# Nanobody edits against a bacterial DUF4352 domain-containing protein

Target sequence: MIDTNAQGTNEAGVTARVKSVTISDDATVLGVVLSFDSRATNYVELADADTYLSYGDNQRLHLRQIADNPYLRISNGQSLTGELVFPGAIPVDTKEISLVFNDGNEGSDTSAPGLVVTVPLAAQ

Starting nanobody, numbered sequentially rather than by an antibody scheme: QVQLVESGGGLVQVGGSLRLSCVVSGSISGISVIGWYRQAPGKRREMVADIAKDGRPNYAGSVKGRFTISRDNAKKTSYLQMNNVKPEDTGVYYCRLFGTDNYWGQGTQVTVSS

A model of the two together, with the target as the first chain:
């Protein structure tokens, strides 16, 4: 398990903080805190469009949906703390990954905003 | 070089049962999670269930208790047992393979009639 403080925000009012990364043979798991604060809307869905980890030269591990919250809905004024699971393996020498929410959507989208969080894995 | 082929779809009456199969063929390493998704006309594609290599399942709330997912790693096959089907279960059911690559099958139609 790698502790991290990587985070990002978008214009819609989403903040995503990546607290940890666990790399195994079968999955890469990110511990996250996702929050949403907006003057415009009651909620967003952070995994409505393609949502994945990006690593290396255009390689992707897609998010395994959470059964109780498959689109990662976050109500205005609330935070979601949990784990995001990306089945598959990444190379052990990977120095950086990107967490990509709603690929192709603008960060200002009011219902399914895009967001990219770059996560350095480099204590090595 | 990797193919996912779904079968077992068809017409089923409300309250009935149907069993879907997904066979993975071709050269692939690291099959991690096999999933079933569905799409009704005018709706977005939604997760139904998926199953990890060790057999741990994950179900959408709308199917929990009615559907059972399983896999046979030796046969590279996943099964979706659909019990007590409802009209909202109508749609095209797709098999999806997670891993280093992301593959989809062509889909099999399930139609629930009253």
């Amino acid at each position: 398990m790698i502790d991290t403080n990587a985070q990002g925000t978008n214009e819609a009012g989403v903040t995503a903080r990546v607290k940890s990364v666990t790399i195994s043979d079968d999955a890469t798991v990110l511990g996250v805190v996702l929050s949403f604060d907006s003057r415009a809307t009651n909620y967003v869905e952070l995994a409505d469009a393609d949502t994945y980890l990006s690593y290396g030269d255009n390689q992707r591990l897609h998010l395994r949906q959470i059964a109780d919250n498959p689109y990662l809905r976050i109500s205005n004024g609330q935070s979601l703390t949990g784990e995001l699971v990306f089945p598959g393996a990444i190379p052990v020498d990977t120095k950086e990954i990107s967490l990509v929410f709603n690929d192709g959507n603008e960060g200002s989208d009011t219902s399914a905003p895009g967001l990219v969080v770059t996560v350095p894995l480099a204590a090595q | 070089q990797v193919q996912l082929v779904e079968s077992g779809g068809g017409l089923v009456q409300v309250g009935g049962s149907l069993r879907l199969s997904c066979v993975v063929s071709g050269s692939i390493s690291g099959i991690s999670v096999i999933g079933w998704y569905r799409q009704a006309p005018g709706k977005r594609r939604e997760m139904v269930a998926d199953i990890a290599k060790d057999g741990r399942p994950n179900y959408a709330g709308s199917v929990k208790g009615r559907f059972t997912i399983s896999r046979d790693n030796a046969k590279k096959t996943s099964y979706l047992q659909m019990n007590n089907v409802k009209p909202e279960d109508t749609g095209v059911y797709y098999c999806r393979l997670f891993g280093t690559d992301n593959y989809w099958g062509q889909g099999t139609q399930v139609t629930v009639s009253s």

All structures and changes in binding described here were computed, not measured.

## CDR3 and the surface around target His62 and Pro87

Trial 1 changed Arg56 to Leu in CDR2, plus Gly99 to Ser and Thr100 to Ile in CDR3, and was predicted to be severely damaging. Arg56 had grazed target Arg64, while the CDR3 pair had lightly touched target Arg60 and Leu61. Afterward the nanobody could not be placed reliably. Such faint contacts hardly explain the loss, though replacing glycine can restrict a loop's shape.

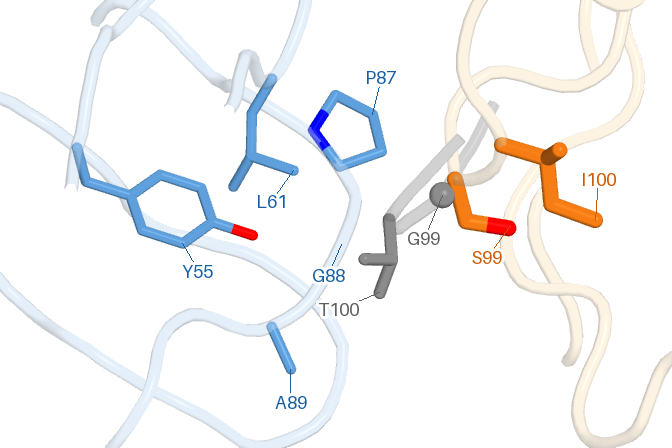
Thr100 to Ile and Gly99 to Ser overlaid on the earlier pose near target Tyr55, Leu61 and Pro87, with old side chains gray, new ones orange and target residues blue. Dashes in these pictures mark polar contacts in a single prediction; only those that persist from model to model count as bonds in the text.

Trial 2 paired Val33 to Ile in CDR1 with Asn102 to Arg in CDR3. The prediction was again very damaging. Val33 had rested against target Arg64 and Pro87, and Asn102 against target His62, but no dependable complex remained. Isoleucine may have crowded a snug site, or arginine may have suited this basic patch poorly.

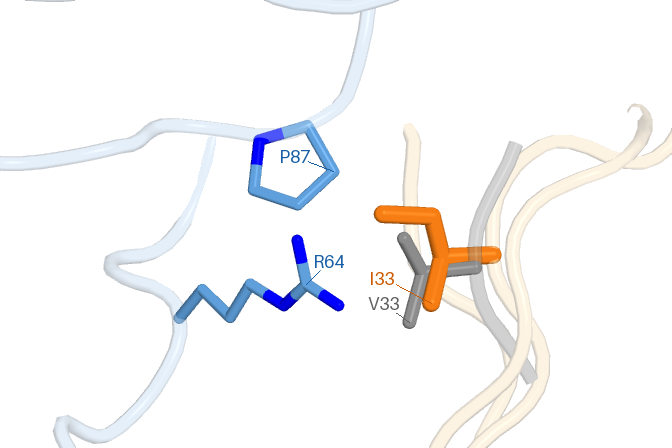
Val33 to Ile beside target Arg64 and Pro87.

In trial 3, Asp50 to Glu in CDR2 joined Phe98 to Arg, Gly99 to Phe and Asn102 to Asp, with a heavily damaging predicted result. Asp50 had formed a salt bridge with target Arg64, and Phe98 had lain across target His62, Arg64 and Pro87. The variant's position was uncertain. Putting a positive charge beside Arg64 was one plausible cause among four edits.

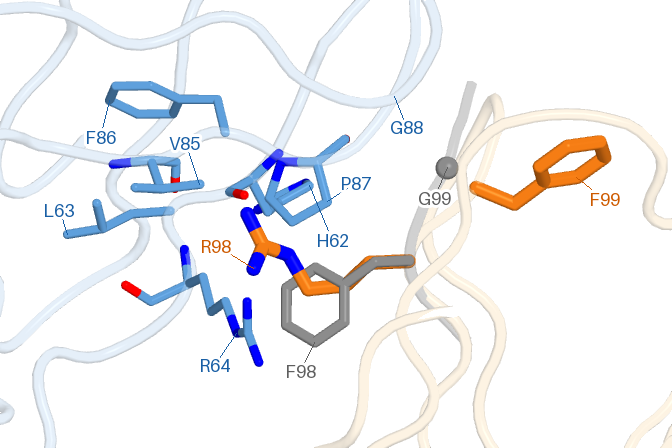
Phe98 to Arg and Gly99 to Phe overlaid on the earlier pose near target His62, Arg64 and Pro87.

## CDR2, CDR3 and target residues 60 to 65

Trial 4, Asp50 to Asn with Gly99 to Gln, was predicted to be strongly damaging. No clear binding mode emerged. Asparagine keeps aspartate's shape but lacks the charge for a salt bridge to target Arg64, and glutamine added bulk where glycine had skirted target Pro87 and Gly88. Either could have been responsible.

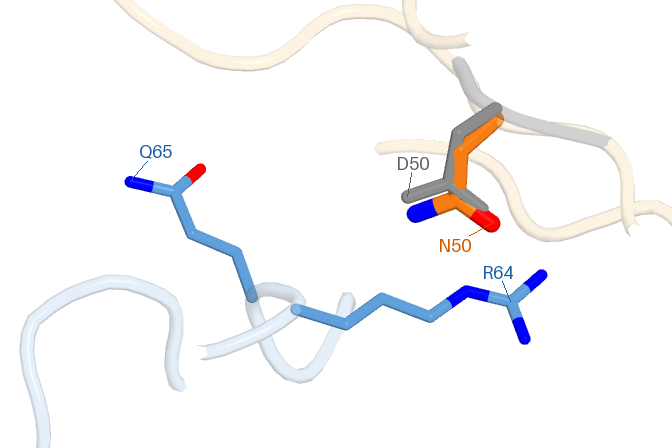
Asp50 to Asn overlaid on the earlier pose near target Arg64 and Gln65.

Trial 5 combined Asp50 to Glu, Tyr59 to Trp in CDR2 and Arg96 to Ser in CDR3, a set predicted to be highly damaging. Tyr59 and Arg96 had only brushed target Ala67 and His62, respectively. Glutamate preserved the charge facing target Arg64, yet the model found no convincing placement, so its extra length may have mattered.

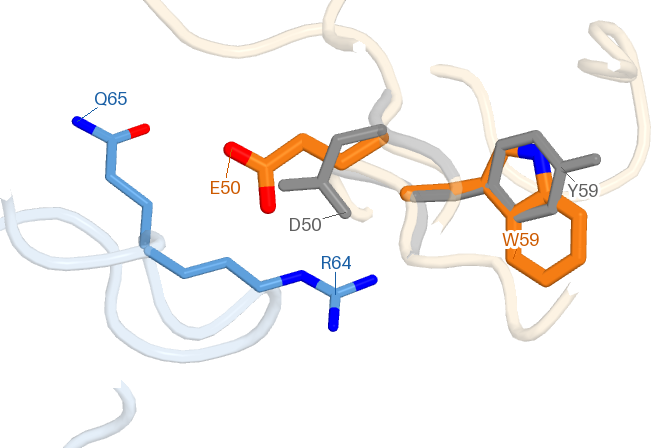
Asp50 to Glu and Tyr59 to Trp overlaid on the earlier pose near target Arg64 and Gln65.

For trial 6, Thr100 to Arg and Asn102 to Arg were together predicted to be very damaging. The original residues had sat by target Arg60 and His62, and the variant had no trustworthy pose. Two added positive charges so near Arg60 probably caused repulsion.

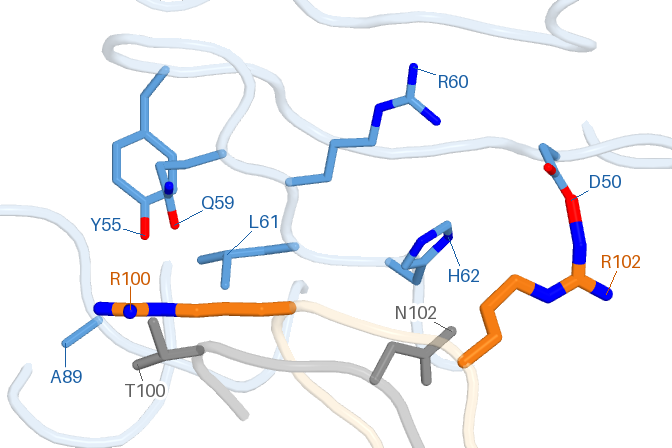
Thr100 to Arg and Asn102 to Arg near target Tyr55, Arg60 and His62.

Trial 7 made Asp50 to Glu and Tyr59 to Gly, and the predicted effect was severely damaging. This time the nanobody settled in a different pose. Glu50 left target Arg64 for a salt bridge with target Arg60 and a hydrogen bond to His62, while the Gly59 backbone bonded to target Asn58. These new polar contacts apparently could not replace the original arrangement.

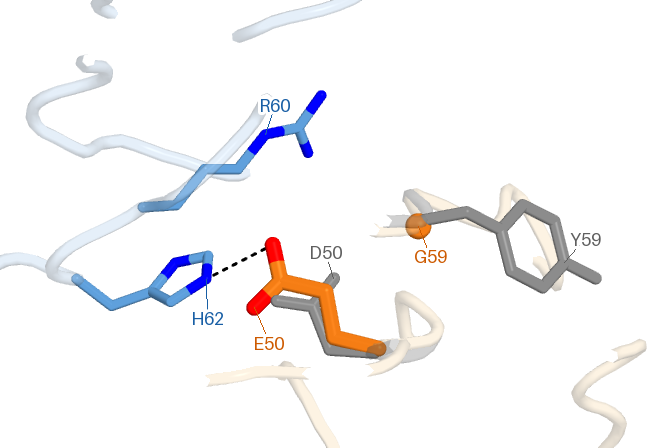
Asp50 to Glu and Tyr59 to Gly, with the old binder laid onto the new pose beside target Arg60 and His62.

Trial 8 brought together Asp50 to Gln, Asn58 to Val in CDR2, Phe98 to Leu and Asn102 to Leu. It was predicted to be strongly damaging, leaving the complex poorly defined. Glutamine could not keep the salt bridge to target Arg64, and valine's side chain could not make Asn58's hydrogen bond to the backbone of target Gln65. Those losses may have obscured whatever the leucines did.

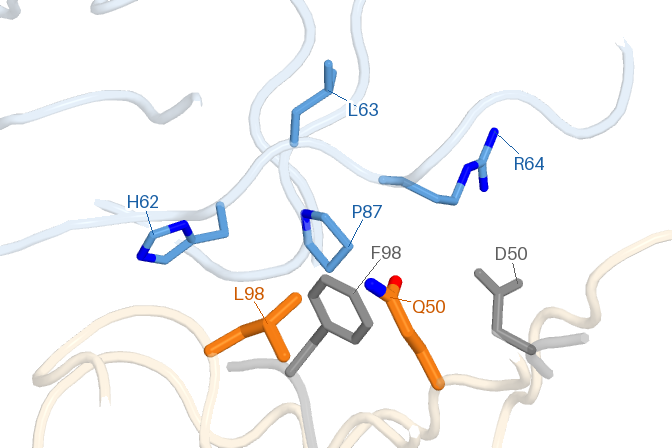
Phe98 to Leu and Asp50 to Gln near target His62, Arg64 and Pro87.

Trial 9 brought together Ile31 to Trp in CDR1, Ala52 to Asp in CDR2, Phe98 to Leu and Asn102 to His. It was predicted to be advantageous, and all four edits entered the running best. The smaller Leu98 kept target Arg64 and Pro87 but let go of His62, against which His102 lay as asparagine had. Asp52 only grazed Arg64, though its charge suited that neighbor, and Trp31 made no steady contact. Binder Lys53 now met target Asp26, while binder Asp54 came near that same negative charge. No single edit could be credited.

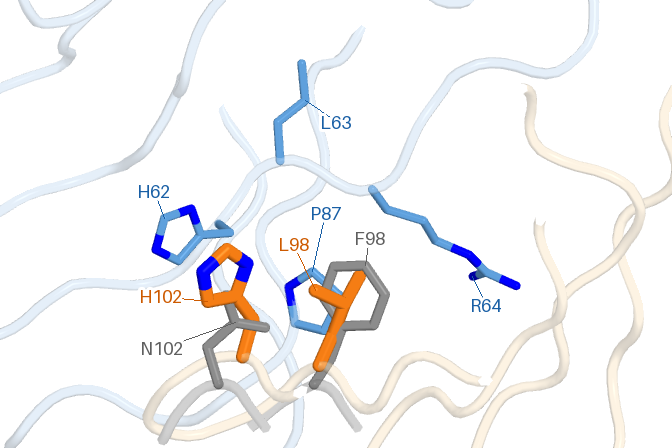
Phe98 to Leu and Asn102 to His near target His62, Arg64 and Pro87.

## CDR1, CDR2 and target Asp26 and Arg64

Trial 10 changed Asp54 to Glu in CDR2 and Gly99 to Leu, which was predicted to be highly damaging relative to the new running best. The pose became unreliable. Glutamate retained the like charge near target Asp26, and leucine became the fourth kind of glycine replacement to appear in a damaging set, suggesting that position 99 needed little bulk or a flexible backbone.

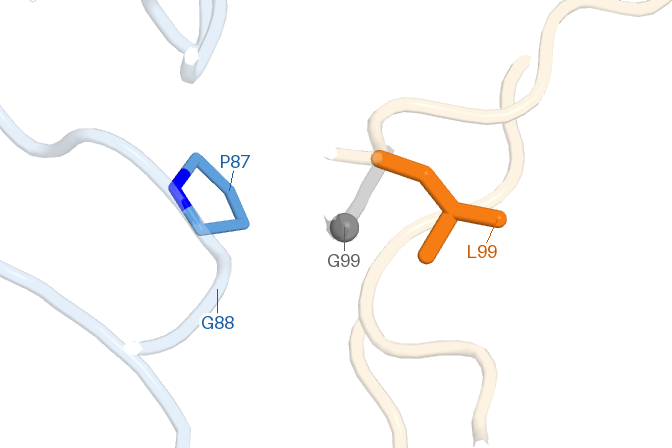
Gly99 to Leu beside target Pro87 and Gly88.

Val33 to Ala and Ile51 to Val in CDR2 made up trial 11. Though each merely trimmed a side chain, the pair was predicted to be very damaging, and no credible complex formed. Ile51 had scarcely reached target Arg64, whereas Val33 had fitted against both Arg64 and Pro87. Together with trial 2, this hinted that valine's size mattered, although neither trial isolated it.

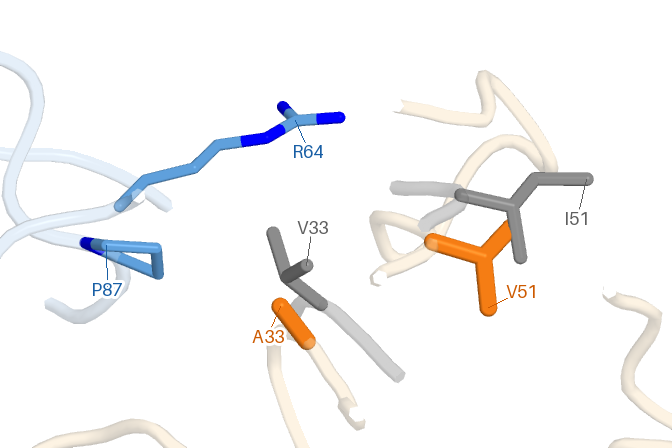
Val33 to Ala and Ile51 to Val near target Arg64 and Pro87.

Trial 12 altered CDR2 with Asp50 to Tyr, Lys53 to Arg and Asp54 to His, for a severely damaging prediction. Arginine kept a positive charge for target Asp26 and histidine removed a repelling one, but the nanobody's placement was unresolved. Trading the partner of target Arg64 for a bulky neutral ring may have outweighed both.

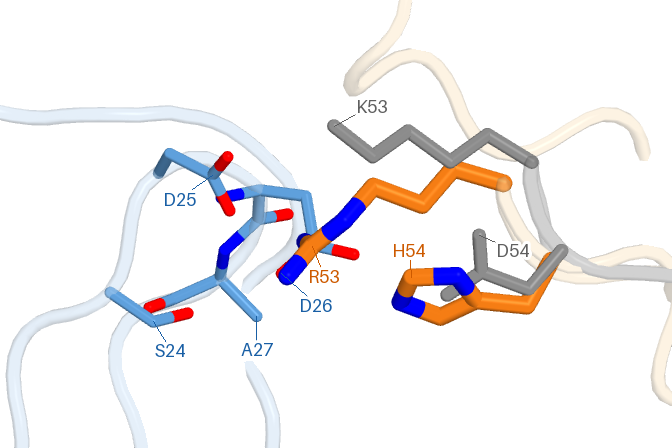
Lys53 to Arg and Asp54 to His overlaid on the earlier pose near target Asp25 and Asp26.

Trial 13 altered CDR1 with Trp31 to Ile and Ser32 to Gly, for an advantageous prediction, and became the running best. Position 31 still had no steady contact, and glycine gave up serine's hydrogen bond to the backbone of target Asp26. The gains lay elsewhere: Asp52 formed a salt bridge with target Arg64, the Arg56 backbone bonded to that arginine, and Leu98 reached target His62. A more flexible CDR1 may have let the neighboring loops settle closer.

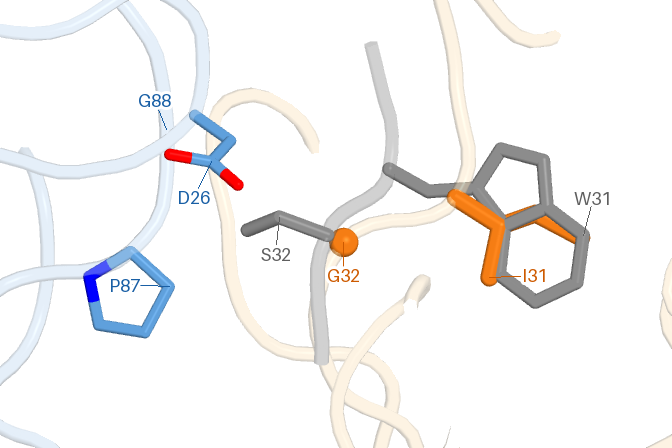
Ser32 to Gly and Trp31 to Ile near target Asp26, Pro87 and Gly88.

## The target stretch from Arg60 to Ala67

In trial 14, Asp50 to Tyr, Ile51 to Ala, Leu98 to His and His102 to Tyr were predicted to be heavily damaging. The model could not settle on a pose. The edits removed Asp50's charge beside target Arg64, put a polar ring where Leu98 had covered target Pro87, and replaced a histidine that was now hydrogen bonded to target His62. Any of these could have contributed.

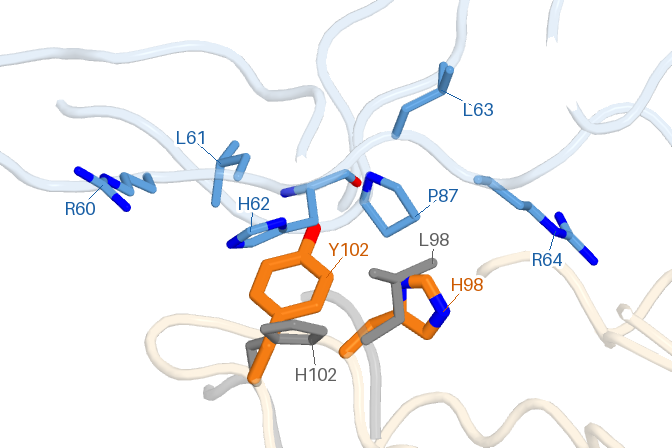
Leu98 to His and His102 to Tyr overlaid on the earlier pose near target His62, Arg64 and Pro87.

Trial 15 paired Arg96 to Thr with Gly99 to Gln and came out strongly damaging in the prediction. Arg96 had brushed target His62 and Leu63, and Gly99 had been similarly marginal, yet the variant lacked a reliable placement. The contacts did not explain this, but a distorted CDR3 might.

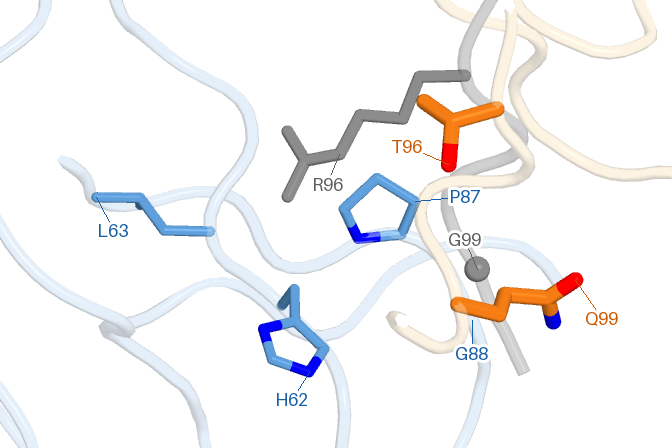
Gly99 to Gln and Arg96 to Thr near target His62, Leu63 and Pro87.

Trial 16 combined Gly30 to Ser and Ile31 to Trp in CDR1 with Asn58 to Gln. Predicted to be advantageous, all three were carried forward. Neither CDR1 position touched the target steadily. The longer Gln58 kept the hydrogen bond to the backbone of target Gln65, added one to that of Ala67 and rested against Ala67, a plausible but unisolated source of the gain. The three contacts gained in trial 13 disappeared, so they seemed dispensable.

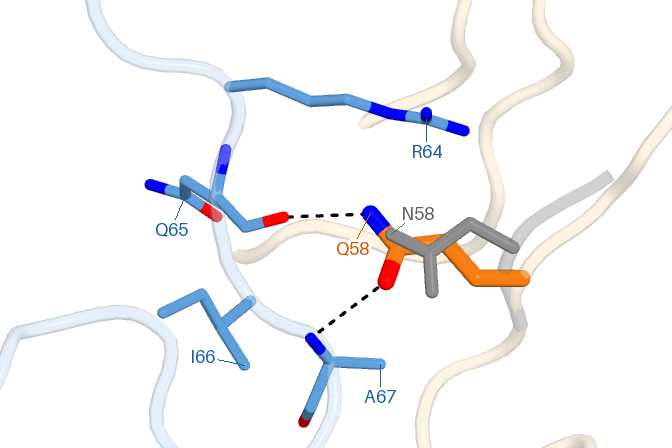
Asn58 to Gln beside target Gln65, Ile66 and Ala67.

Trial 17 changed Arg96 to Leu, Asp101 to Leu and His102 to Leu, all in CDR3, and was predicted to be very damaging. Asp101 had made a backbone-to-backbone hydrogen bond with target Arg60 and another bond to target His62. Leu101 and Leu96 made no steady contact, although Leu102 still lay against His62 and framework Tyr37 gained contact with target Gln65. Hydrophobic bulk seemed a poor substitute for those hydrogen bonds.

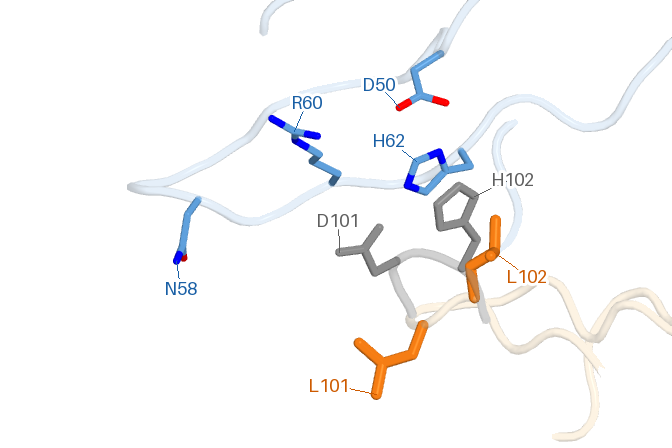
His102 to Leu and Asp101 to Leu near target Arg60 and His62.

Trial 18, Ile51 to Arg with Leu98 to Phe, was predicted to be severely damaging. Leu98 had nestled against target Arg64 and Pro87, and the variant had no dependable pose. Phenylalanine had been accommodated in the starting design, so suspicion fell more on Arg51, a positive charge near Arg64 at a position that usually supports the nanobody's core.

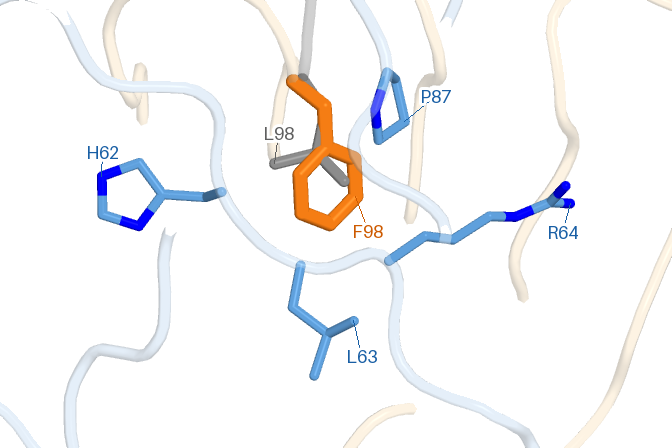
Leu98 to Phe overlaid on the earlier pose near target His62, Arg64 and Pro87.

## What the target wants from a binder

The best design came from trial 16, with a confidently modelled interface and far better predicted binding than the start.

Final sequence: QVQLVESGGGLVQVGGSLRLSCVVSGSISSWGVIGWYRQAPGKRREMVADIDKDGRPQYAGSVKGRFTISRDNAKKTSYLQMNNVKPEDTGVYYCRLLGTDHYWGQGTQVTVSS

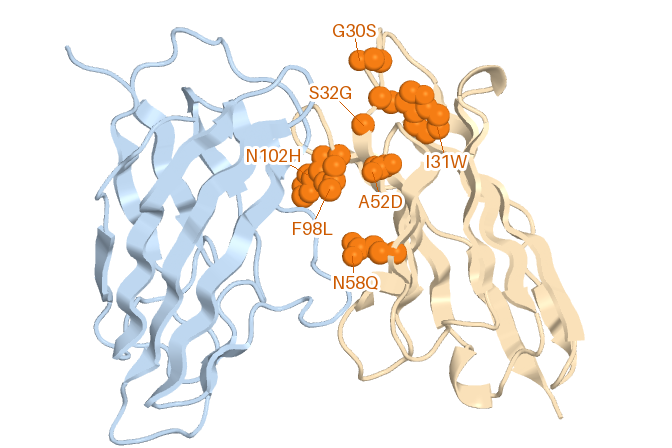
The final complex, with the target pale blue, the binder pale orange and side chains that differ from the start as orange spheres.

The predictions favored binder Asp50, short and acidic, against target Arg64, with the modest hydrophobic side chains of Val33 and Leu98 covering Arg64 and Pro87. Around these, Gln58 offered an amide to the backbone of target Gln65 and Ala67, Lys53 formed a salt bridge with target Asp26, Asp101 bonded to target Arg60 and His62, and His102 rested against His62.

The framework contributed too, although it was never edited. Binder Arg44 formed salt bridges with target Glu45 and Asp48, Arg44 and the Arg45 backbone engaged target Tyr71, and Met47 lay against target Gln65 and Ala67.

Every set that replaced binder Val33, Asp50, Ile51, Arg96 or Gly99 was predicted to be very damaging, as were those adding arginine near target Arg60, His62 or Arg64. Since edits always came in groups, these remain inferences, but the predictions favored keeping those residues and avoiding extra positive charge along that stretch.